The surface that this nanobody covers on mitochondrial glutaredoxin-related protein 5 from Acalyptratae spans a tryptophan-bearing loop and the neighbouring strands and helices. Aromatic and aliphatic side chains lie there among several acidic ones.

Target sequence: MNRICQSLRHPRYQILATTAPQSLLTRFLAADAATGAAVDKATMDKLVRTNKVVVFMKGNPQAPRCGFSNAVVQIMRMHGVQYDAHDVLQNESLRQGVKDYTDWPTIPQVFINGEFVGGCDILLQMHQSGDLIEELKKAGIISELLKAEEAKQQDDKAK

Starting nanobody sequence: EVQLVESGGGLVQAGESLRLSCAASGSIDSRAVIGWYRQPPGKQREGVAAILGLGGTHYAESVKGRFAISKANAKNTVYLQMNSLRPEDTAVYYCKVKTVSEEYWGQGTQVTVSS

Backbone model:
Amino acid sequence: MNRICQSLRHPRYQILATTAPQSLLTRFLAADAATGAAVDKATMDKLVRTNKVVVFMKGNPQAPRCGFSNAVVQIMRMHGVQYDAHDVLQNESLRQGVKDYTDWPTIPQVFINGEFVGGCDILLQMHQSGDLIEELKKAGIISELLKAEEAKQQDDKAK
Amino acid sequence: EVQLVESGGGLVQAGESLRLSCAASGSIDSRAVIGWYRQPPGKQREGVAAILGLGGTHYAESVKGRFAISKANAKNTVYLQMNSLRPEDTAVYYCKVKTVSEEYWGQGTQVTVSS
């Protein structure tokens, strides 16, 4: 049906790759530095399923390198969530691969149960609404905020 | 399988508005990324706007402030409101629905903006 999806999946890099036969060495050098192979779909499929929660971020949970990634780390800490974190600043192929995988252009990117949930703004919205507790529960994760709420209710009843 | 049908394209004058629609023939995963792409004459297809299942949006810099993506979940339809149109916006516009496992494209709708 629509046979052009290959060029659309990677338009910026496909364009640069198609100019390689022209032997334009100055553009070729810049393009080579920018066009390292993106992590493919099969590898991304595996990465997003290595844990119930997987996060692609700038930096790592101990040293986030941007405010958006830091916000995701803090939200996960508040809920007590164990997750796999991948630092895309150390791996441009991974950075491009995750963007291609989701068609979402920004980092961080959060996956729950192998499904893309969103980035910092969506996770923050879910945290503030209480929806994140429910999404974690669907994945078999009991939020520490929920446990604290239930423990408080039991203490109140015992009084 | 899900089929996507774009509509609302046409010929308009610069400065006018159009609203594109993308109707899905079946159920779309609530976590899908839904986007509009365009292919200008003689150029490669480029991203225009995208919306997440929970409502987060993203726009290409060239359309930011002029275009608005939205969705009506009850109708399985995504909209692209295009205001203050320019001749440079002339293109075939495509709707795309993507999950981690599936990808669907519409057939496209022509938008032509004359000066």
């Amino acid at each position: 049906m629509n046979r052009i999806c290959q060029s659309l999946r990677h338009p910026r890099y496909q364009i640069l790759a198609t100019t390689a036969p022209q032997s334009l060495l100055t553009r070729f050098l810049a393009a080579d530095a920018a066009t390292g192979a993106a992590v493919d779909k099969a590898t991304m499929d595996k990465l997003v399923r290595t844990n119930k929660v997987v996060v692609f971020m700038k930096g790592n949970p101990q040293a986030p390198r941007c405010g958006f990634s830091n916000a995701v780390v803090q939200i996960m800490r508040m809920h007590g969530v164990q997750y796999d974190a991948h630092d895309v600043l150390q791996n441009e192929s991974l950075r491009q691969g995750v963007k291609d995988y989701t068609d979402w252009p920004t980092i961080p990117q959060v996956f729950i149960n192998g499904e893309f949930v969103g980035g910092c703004d969506i996770l923050l919205q879910m945290h503030q609404s209480g929806d994140l507790i429910e999404e974690l529960k669907k994945a078999g994760i009991i939020s520490e905020l929920l446990k604290a709420e239930e423990a408080k209710q039991q203490d109140d009843k015992a009084k | 399988e899900v089929q996507l049908v774009e509509s609302g394209g046409g010929l308009v004058q610069a400065g006018e508005s159009l609203r594109l629609s993308c109707a899905a023939s079946g159920s779309i995963d609530s976590r899908a990324v839904i986007g509009w792409y365009r292919q200008p004459p003689g150029k490669q297809r480029e991203g225009v706007a995208a919306i997440l299942g929970l409502g987060g949006t993203h726009y290409a810099e060239s359309v930011k402030g002029r275009f608005a993506i939205s969705k009506a979940n009850a109708k399985n339809t995504v909209y692209l409101q295009m205001n203050s149109l320019r001749p440079e916006d002339t293109a075939v516009y495509y709707c795309k629905v993507k999950t981690v496992s599936e990808e669907y494209w519409g057939q496209g709708t022509q938008v032509t903006v004359s000066s």

Residues are numbered sequentially along each chain, without an antibody numbering scheme. All structures and outcomes described here come from computation, and none has been measured.

In the starting complex, L52 of the binder's CDR2 lies against target W104, F116 and I122. In CDR1, R31 forms a salt bridge with target E135, while framework Y37 and CDR3 K96 make polar contacts with target D103. Each variant is built on, and compared with, the parent sequence, meaning the best design up to that point.

## Variant 1: L52G+L54V

The CDR2 substitutions L52G+L54V make the nanobody far less likely to bind, by the model. In the parent sequence, L52 rests on target W104, F116 and I122, and L54 on target I122 and M126. Glycine removes one side chain and valine shortens the other, so lost hydrophobic contact is a plausible cause, although the variant cannot be placed reliably on the target.

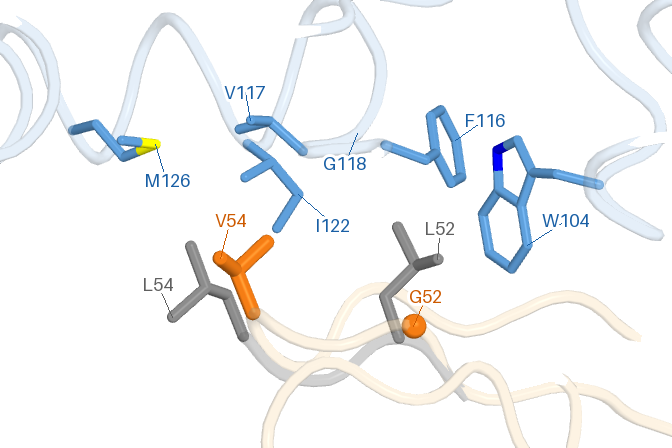
L52G+L54V is overlaid on the parent pose, with old side chains in gray, new ones in orange and target residues, including W104, F116, I122 and M126, in blue. Only one of the repeated predictions is pictured each time, with dashes for its possible hydrogen bonds; the text counts only contacts that most of the models share.

## Variant 2: L54G

With L54G alone, modelled binding is about as likely as before, and the parent sequence stays. The leucine's packing against target I122 and M126 gives way to a glancing approach to I122 and Q125 as the pose shifts. This side chain appears dispensable, which casts suspicion on L52G in the previous variant.

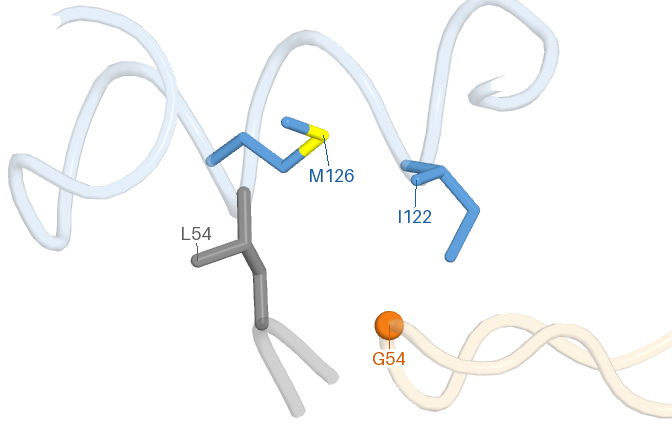
L54G is shown beside target I122 and M126.

## Variant 3: R31Q+L54W+G56D+T57Q

The model finds R31Q+L54W+G56D+T57Q much less likely to bind. Glutamine cannot reproduce the salt bridge from binder R31 to target E135, and tryptophan adds bulk near target I122 and M126. Binder G56 and T57 only brush target W104, and aspartate would bring a charge to that ring. No dependable arrangement emerges to distinguish these explanations.

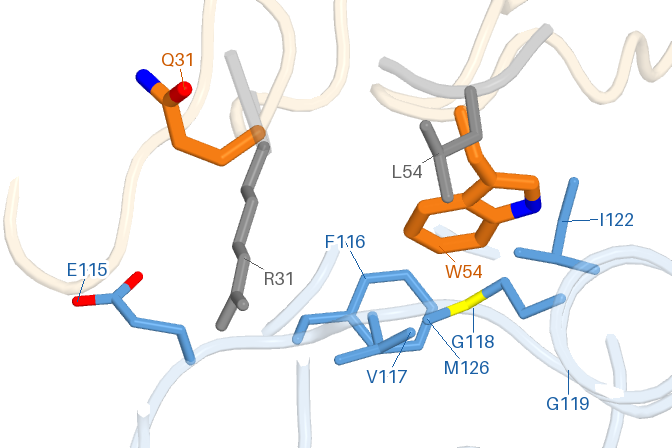
R31Q and L54W are overlaid on the parent pose near target E115, F116, I122 and M126.

## Variant 4: L52D+V100Y

Predicted binding becomes far less likely with L52D+V100Y. Aspartate would put a carboxylate among target W104, F116 and I122, where shedding its water is probably costly. In CDR3, tyrosine replaces a compact valine that sits against target Y101. The new contacts are uncertain, and either substitution could contribute.

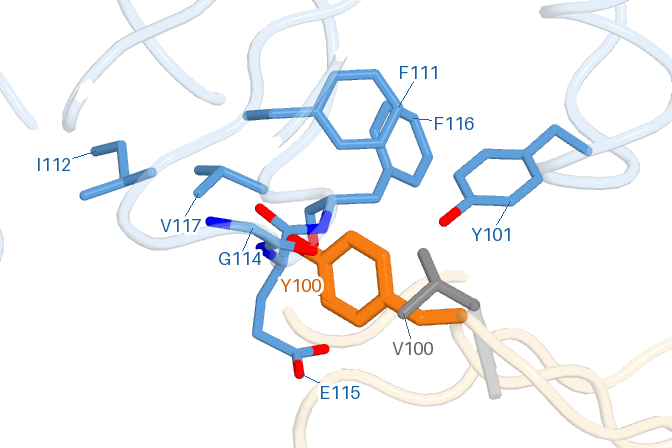
V100Y is superimposed on the parent pose with target Y101, F111, E115 and F116.

## Variant 5: R31K+V100F

R31K+V100F leaves the nanobody much less likely to bind in the model. Binder R31 lies along target E115 and pairs with E135; lysine keeps its charge but lacks the broad, hydrogen-bonding guanidinium group. Phenylalanine remains hydrophobic but needs more room than valine beside target Y101. Shape may therefore matter, though the modelled complex is too uncertain to show where.

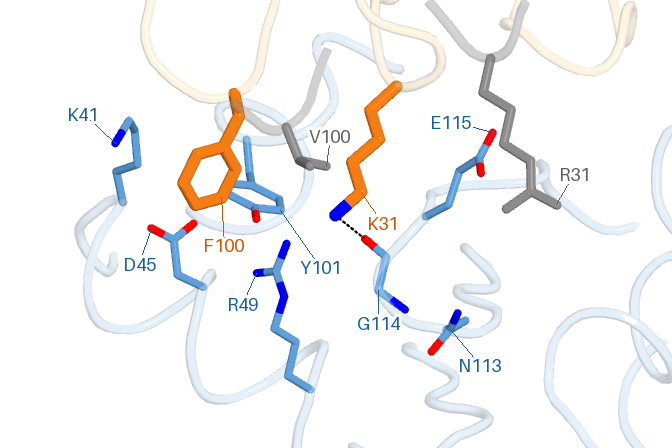
R31K+V100F is shown with target residues including K41, Y101 and E115.

## Variant 6: K98Q+V100W

A nanobody carrying K98Q+V100W in CDR3 is predicted to be far less likely to bind. The original lysine runs along target Y101, T102 and D103, so glutamine removes a positive charge near an acid. Tryptophan at binder position 100 might also crowd target Y101. Both remain inferences, since no trustworthy placement is found.

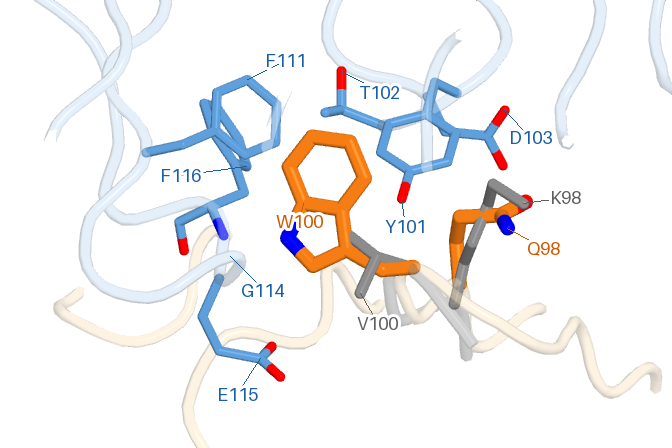
K98Q+V100W is laid over the parent pose beside target Y101, T102 and D103.

## Variant 7: L52A+L54S+K98R+V100Y

Combining L52A+L54S+K98R+V100Y makes binding much less likely, according to the model. The two CDR2 leucines that meet target I122 shrink, while the two CDR3 residues against target Y101 grow. The variant has no well-defined position on the target, perhaps because it loses packing on one side and is crowded on the other.

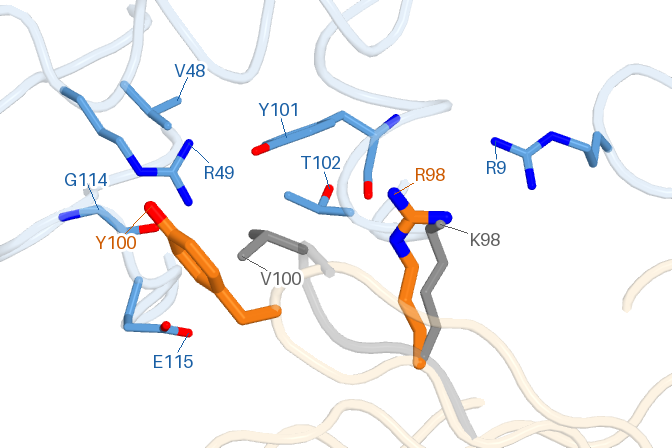
K98R and V100Y are overlaid on the parent pose near target Y101, T102 and E115.

## Variant 8: I51F+L52W

The CDR2 pair I51F+L52W is far less likely to bind, by the model. Binder I51 only grazes target W104, whereas L52 fits against it and its hydrophobic neighbours. Two aromatic rings preserve the nonpolar character but may overfill the site or distort the loop. Their actual contacts cannot be assigned with confidence.

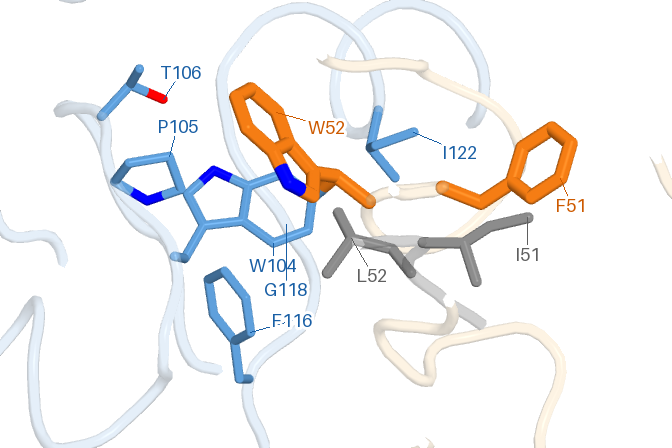
I51F+L52W is shown among target W104, P105, F116 and I122.

## Variant 9: R31G

On its own, R31G makes predicted binding less likely. Glycine can supply neither the arginine's packing against target E115 nor its salt bridge to E135, and the nanobody's placement becomes uncertain. This single substitution suggests that the arginine is useful, although added flexibility in CDR1 could also contribute.

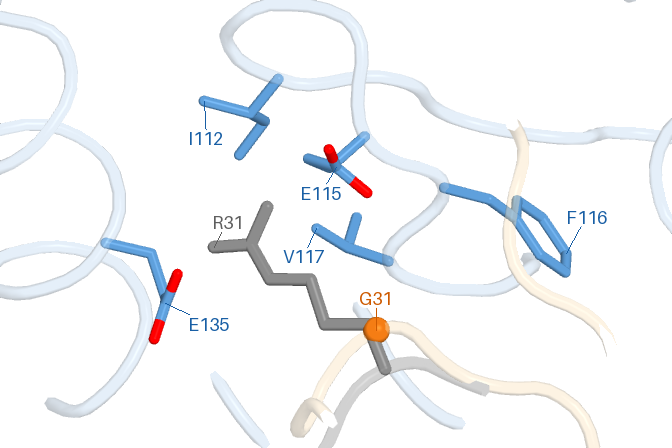
R31G is shown near target E115, F116 and E135.

## Variant 10: V33G+L52P+L54F+G56L

The model rates V33G+L52P+L54F+G56L as much less likely to bind. CDR1 loses the valine that touches target D103 and F116, and proline constrains the CDR2 backbone where leucine met target W104. Larger residues at binder positions 54 and 56, near target I122, apparently do not compensate, and no reliable complex is obtained.

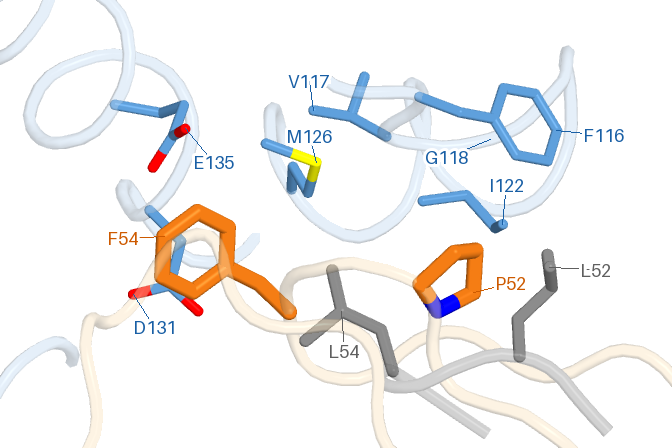
L52P and L54F are shown with target F116, I122 and M126.

## Variant 11: H58A+S101R

With H58A+S101R, the nanobody is more likely to bind, by the model, and this variant becomes the parent sequence. In CDR3, S101 has no consistent partner, but arginine reaches target E115 and forms a salt bridge. In CDR2, alanine keeps the histidine's contacts with target W104 and P105 as the pose shifts. The new charge pair is an attractive explanation, but the smaller residue may also allow a better fit.

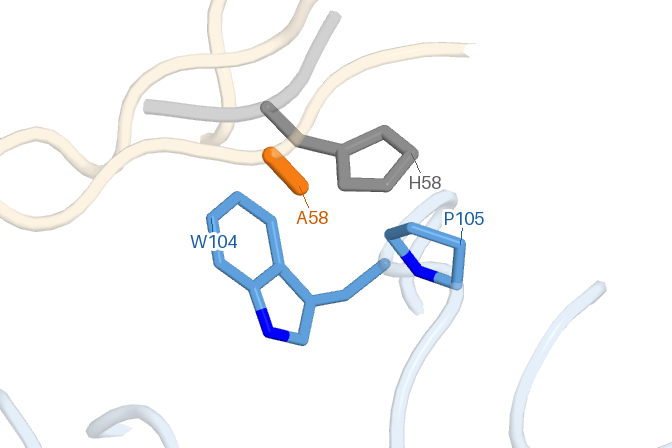
H58A is shown against target W104 and P105.

## Variant 12: R31E

R31E renders the new parent sequence far less likely to bind in the model. The arginine that pairs with target E135 and lies beside E115 becomes an acid itself, and the complex is no longer predicted with confidence. Repulsion is a reasonable inference and, together with R31G, suggests that this CDR1 position benefits from arginine's positive charge.

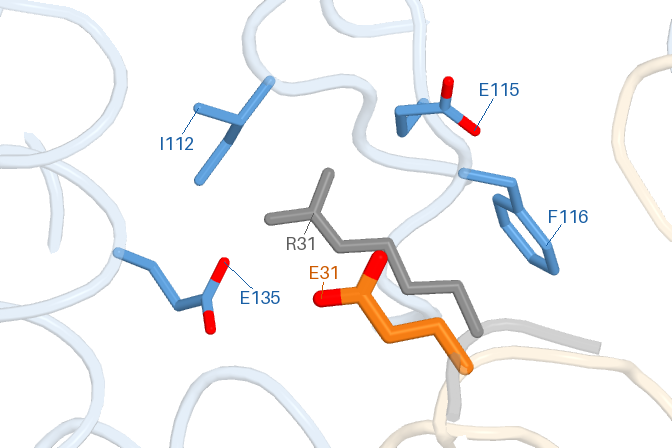
R31E is superimposed on the parent pose near target E115 and E135.

## Variant 13: A50G+G53N+L54G+G56V

Modelled binding is more likely after A50G+G53N+L54G+G56V, and all four CDR2 substitutions are carried forward. Where binder G56 only skims target W104 and I122, valine settles against both and against D121. Binder G50 retains only slight contact with target W104, G54 gives up the leucine's packing, and N53 gains a light touch on target I122. The pose shifts, and the valine may more than repay the packing lost elsewhere, but its contribution is not isolated.

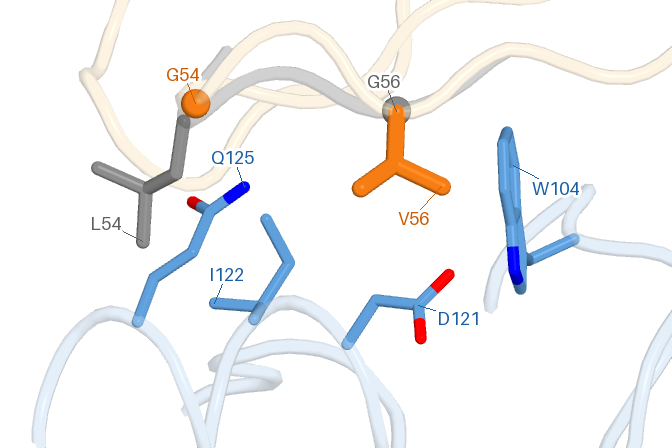
L54G and G56V are shown with target W104, D121, I122 and Q125, with the previous binder laid onto the new pose.

## Variant 14: D29S

The CDR1 substitution D29S yields a nanobody that the model considers more likely to bind, and it joins the parent sequence. The aspartate sits close to the like charge of target E115, whereas serine makes no persistent target contact. The gain therefore probably comes from relieving repulsion, which requires no new interaction.

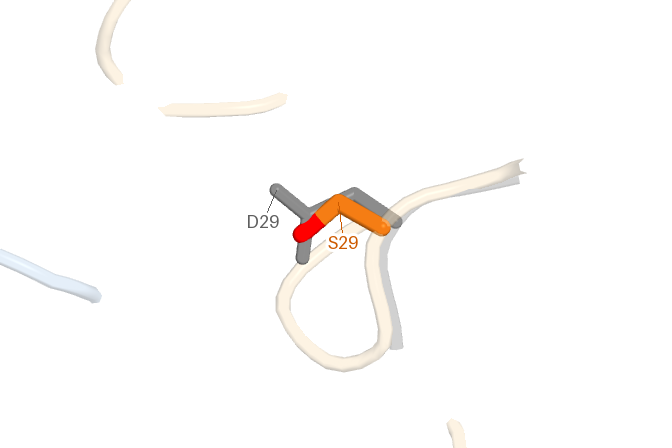
D29S is shown with no target residue close enough to be drawn.

## Variant 15: L52Y+R101M

L52Y+R101M is predicted to be much less likely to bind. Binder L52 now lies against target W104 and I122, where tyrosine would introduce a larger ring and a polar hydroxyl. Methionine is long, like the R101 it replaces, but cannot form the salt bridge to target E115. Either loss of fit could explain why the variant lacks a convincing placement.

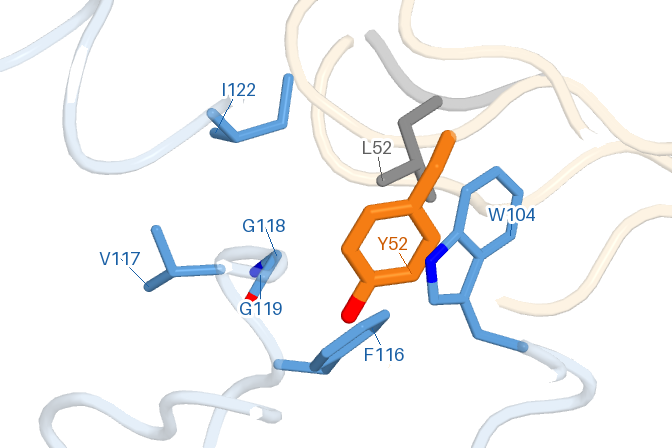
L52Y is overlaid on the parent pose among target W104, F116 and I122.

## Variant 16: V33A+L52S

By the model, binding is far less likely with V33A+L52S. In the parent sequence, V33 contacts target D103, W104 and F116, while L52 contacts W104 and I122. Shortening both, and making one polar, presumably strips hydrophobic cover from the target tryptophan, though the resulting geometry is unresolved.

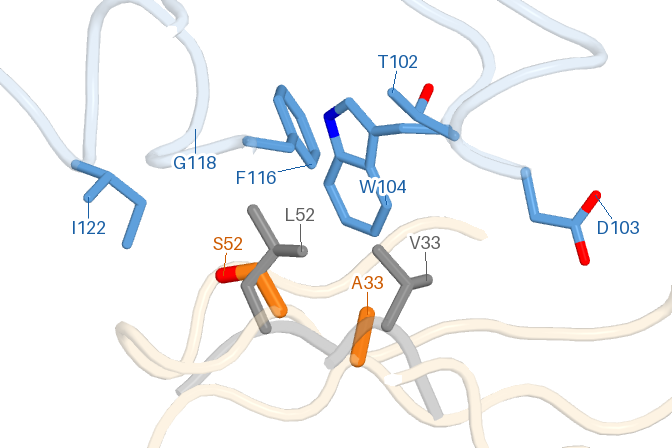
V33A+L52S is laid over the parent pose beside target D103, W104, F116 and I122.

## Variant 17: V33I+I51L+V56L+K98Y

The set V33I+I51L+V56L+K98Y makes predicted binding much less likely and is not retained. The three aliphatic substitutions alter size or branching around target W104, while tyrosine removes the lysine's charge beside target D103. Even conservative changes could disturb a close fit, but without a reliable structure their effects cannot be separated from that of K98Y.

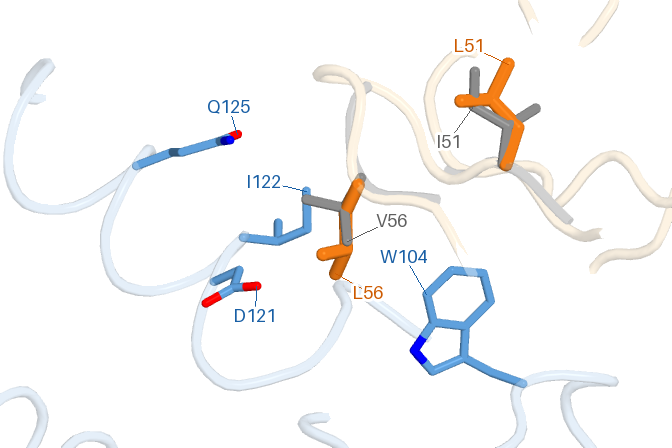
I51L and V56L are overlaid on the parent pose near target W104, D121, I122 and Q125.

## The resulting interface

The best design overall is variant 14, which carries D29S+A50G+G53N+L54G+G56V+H58A+S101R. By the model, it is far more likely to bind than the starting nanobody, and its interface is predicted with confidence.

Final nanobody sequence: EVQLVESGGGLVQAGESLRLSCAASGSISSRAVIGWYRQPPGKQREGVAGILNGGVTAYAESVKGRFAISKANAKNTVYLQMNSLRPEDTAVYYCKVKTVREEYWGQGTQVTVSS

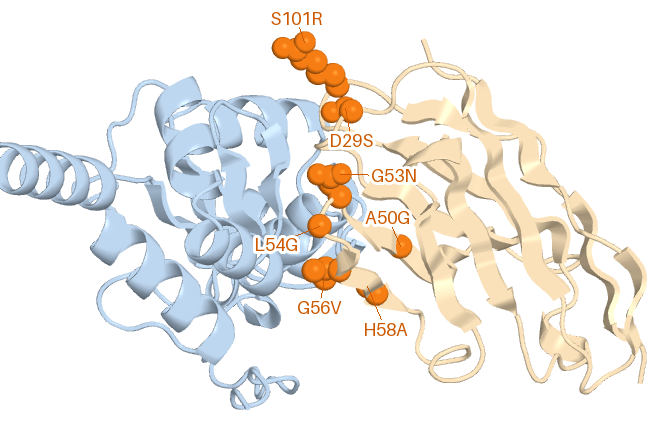
The final complex is shown with the target in pale blue, the binder in pale orange and the side chains that differ from the start as orange spheres.

The predictions favour compact aliphatic side chains around target W104. Binder V33, L52, V56 and A58 all meet this ring and between them extend the contact to target P105, F116 and I122. Leucine is the safest choice at binder position 52: every variant replacing it fares much worse, although each also carries other substitutions. Position 54, by contrast, can do without a side chain.

Around this hydrophobic centre, the predictions favour positive charges facing the target's acids. Binder R31 pairs with target E135, binder R101 with target E115, and binder K96 with target D103, which also accepts a hydrogen bond from framework Y37. The roles of K96 and Y37 rest on modelled contacts alone, as neither is varied. Binder K98 and V100 cover target Y101, and the valine's backbone forms a hydrogen bond with target K41.

The clearest feature to avoid is an acidic residue at binder position 29 or 31, near target E115. Aromatic residues at binder positions 52 and 100 also appear unfavourable, though only combined substitutions support this. Overall, the model prefers a binder that fits modest hydrophobic side chains around the target tryptophan and meets the surrounding carboxylates with arginine and lysine.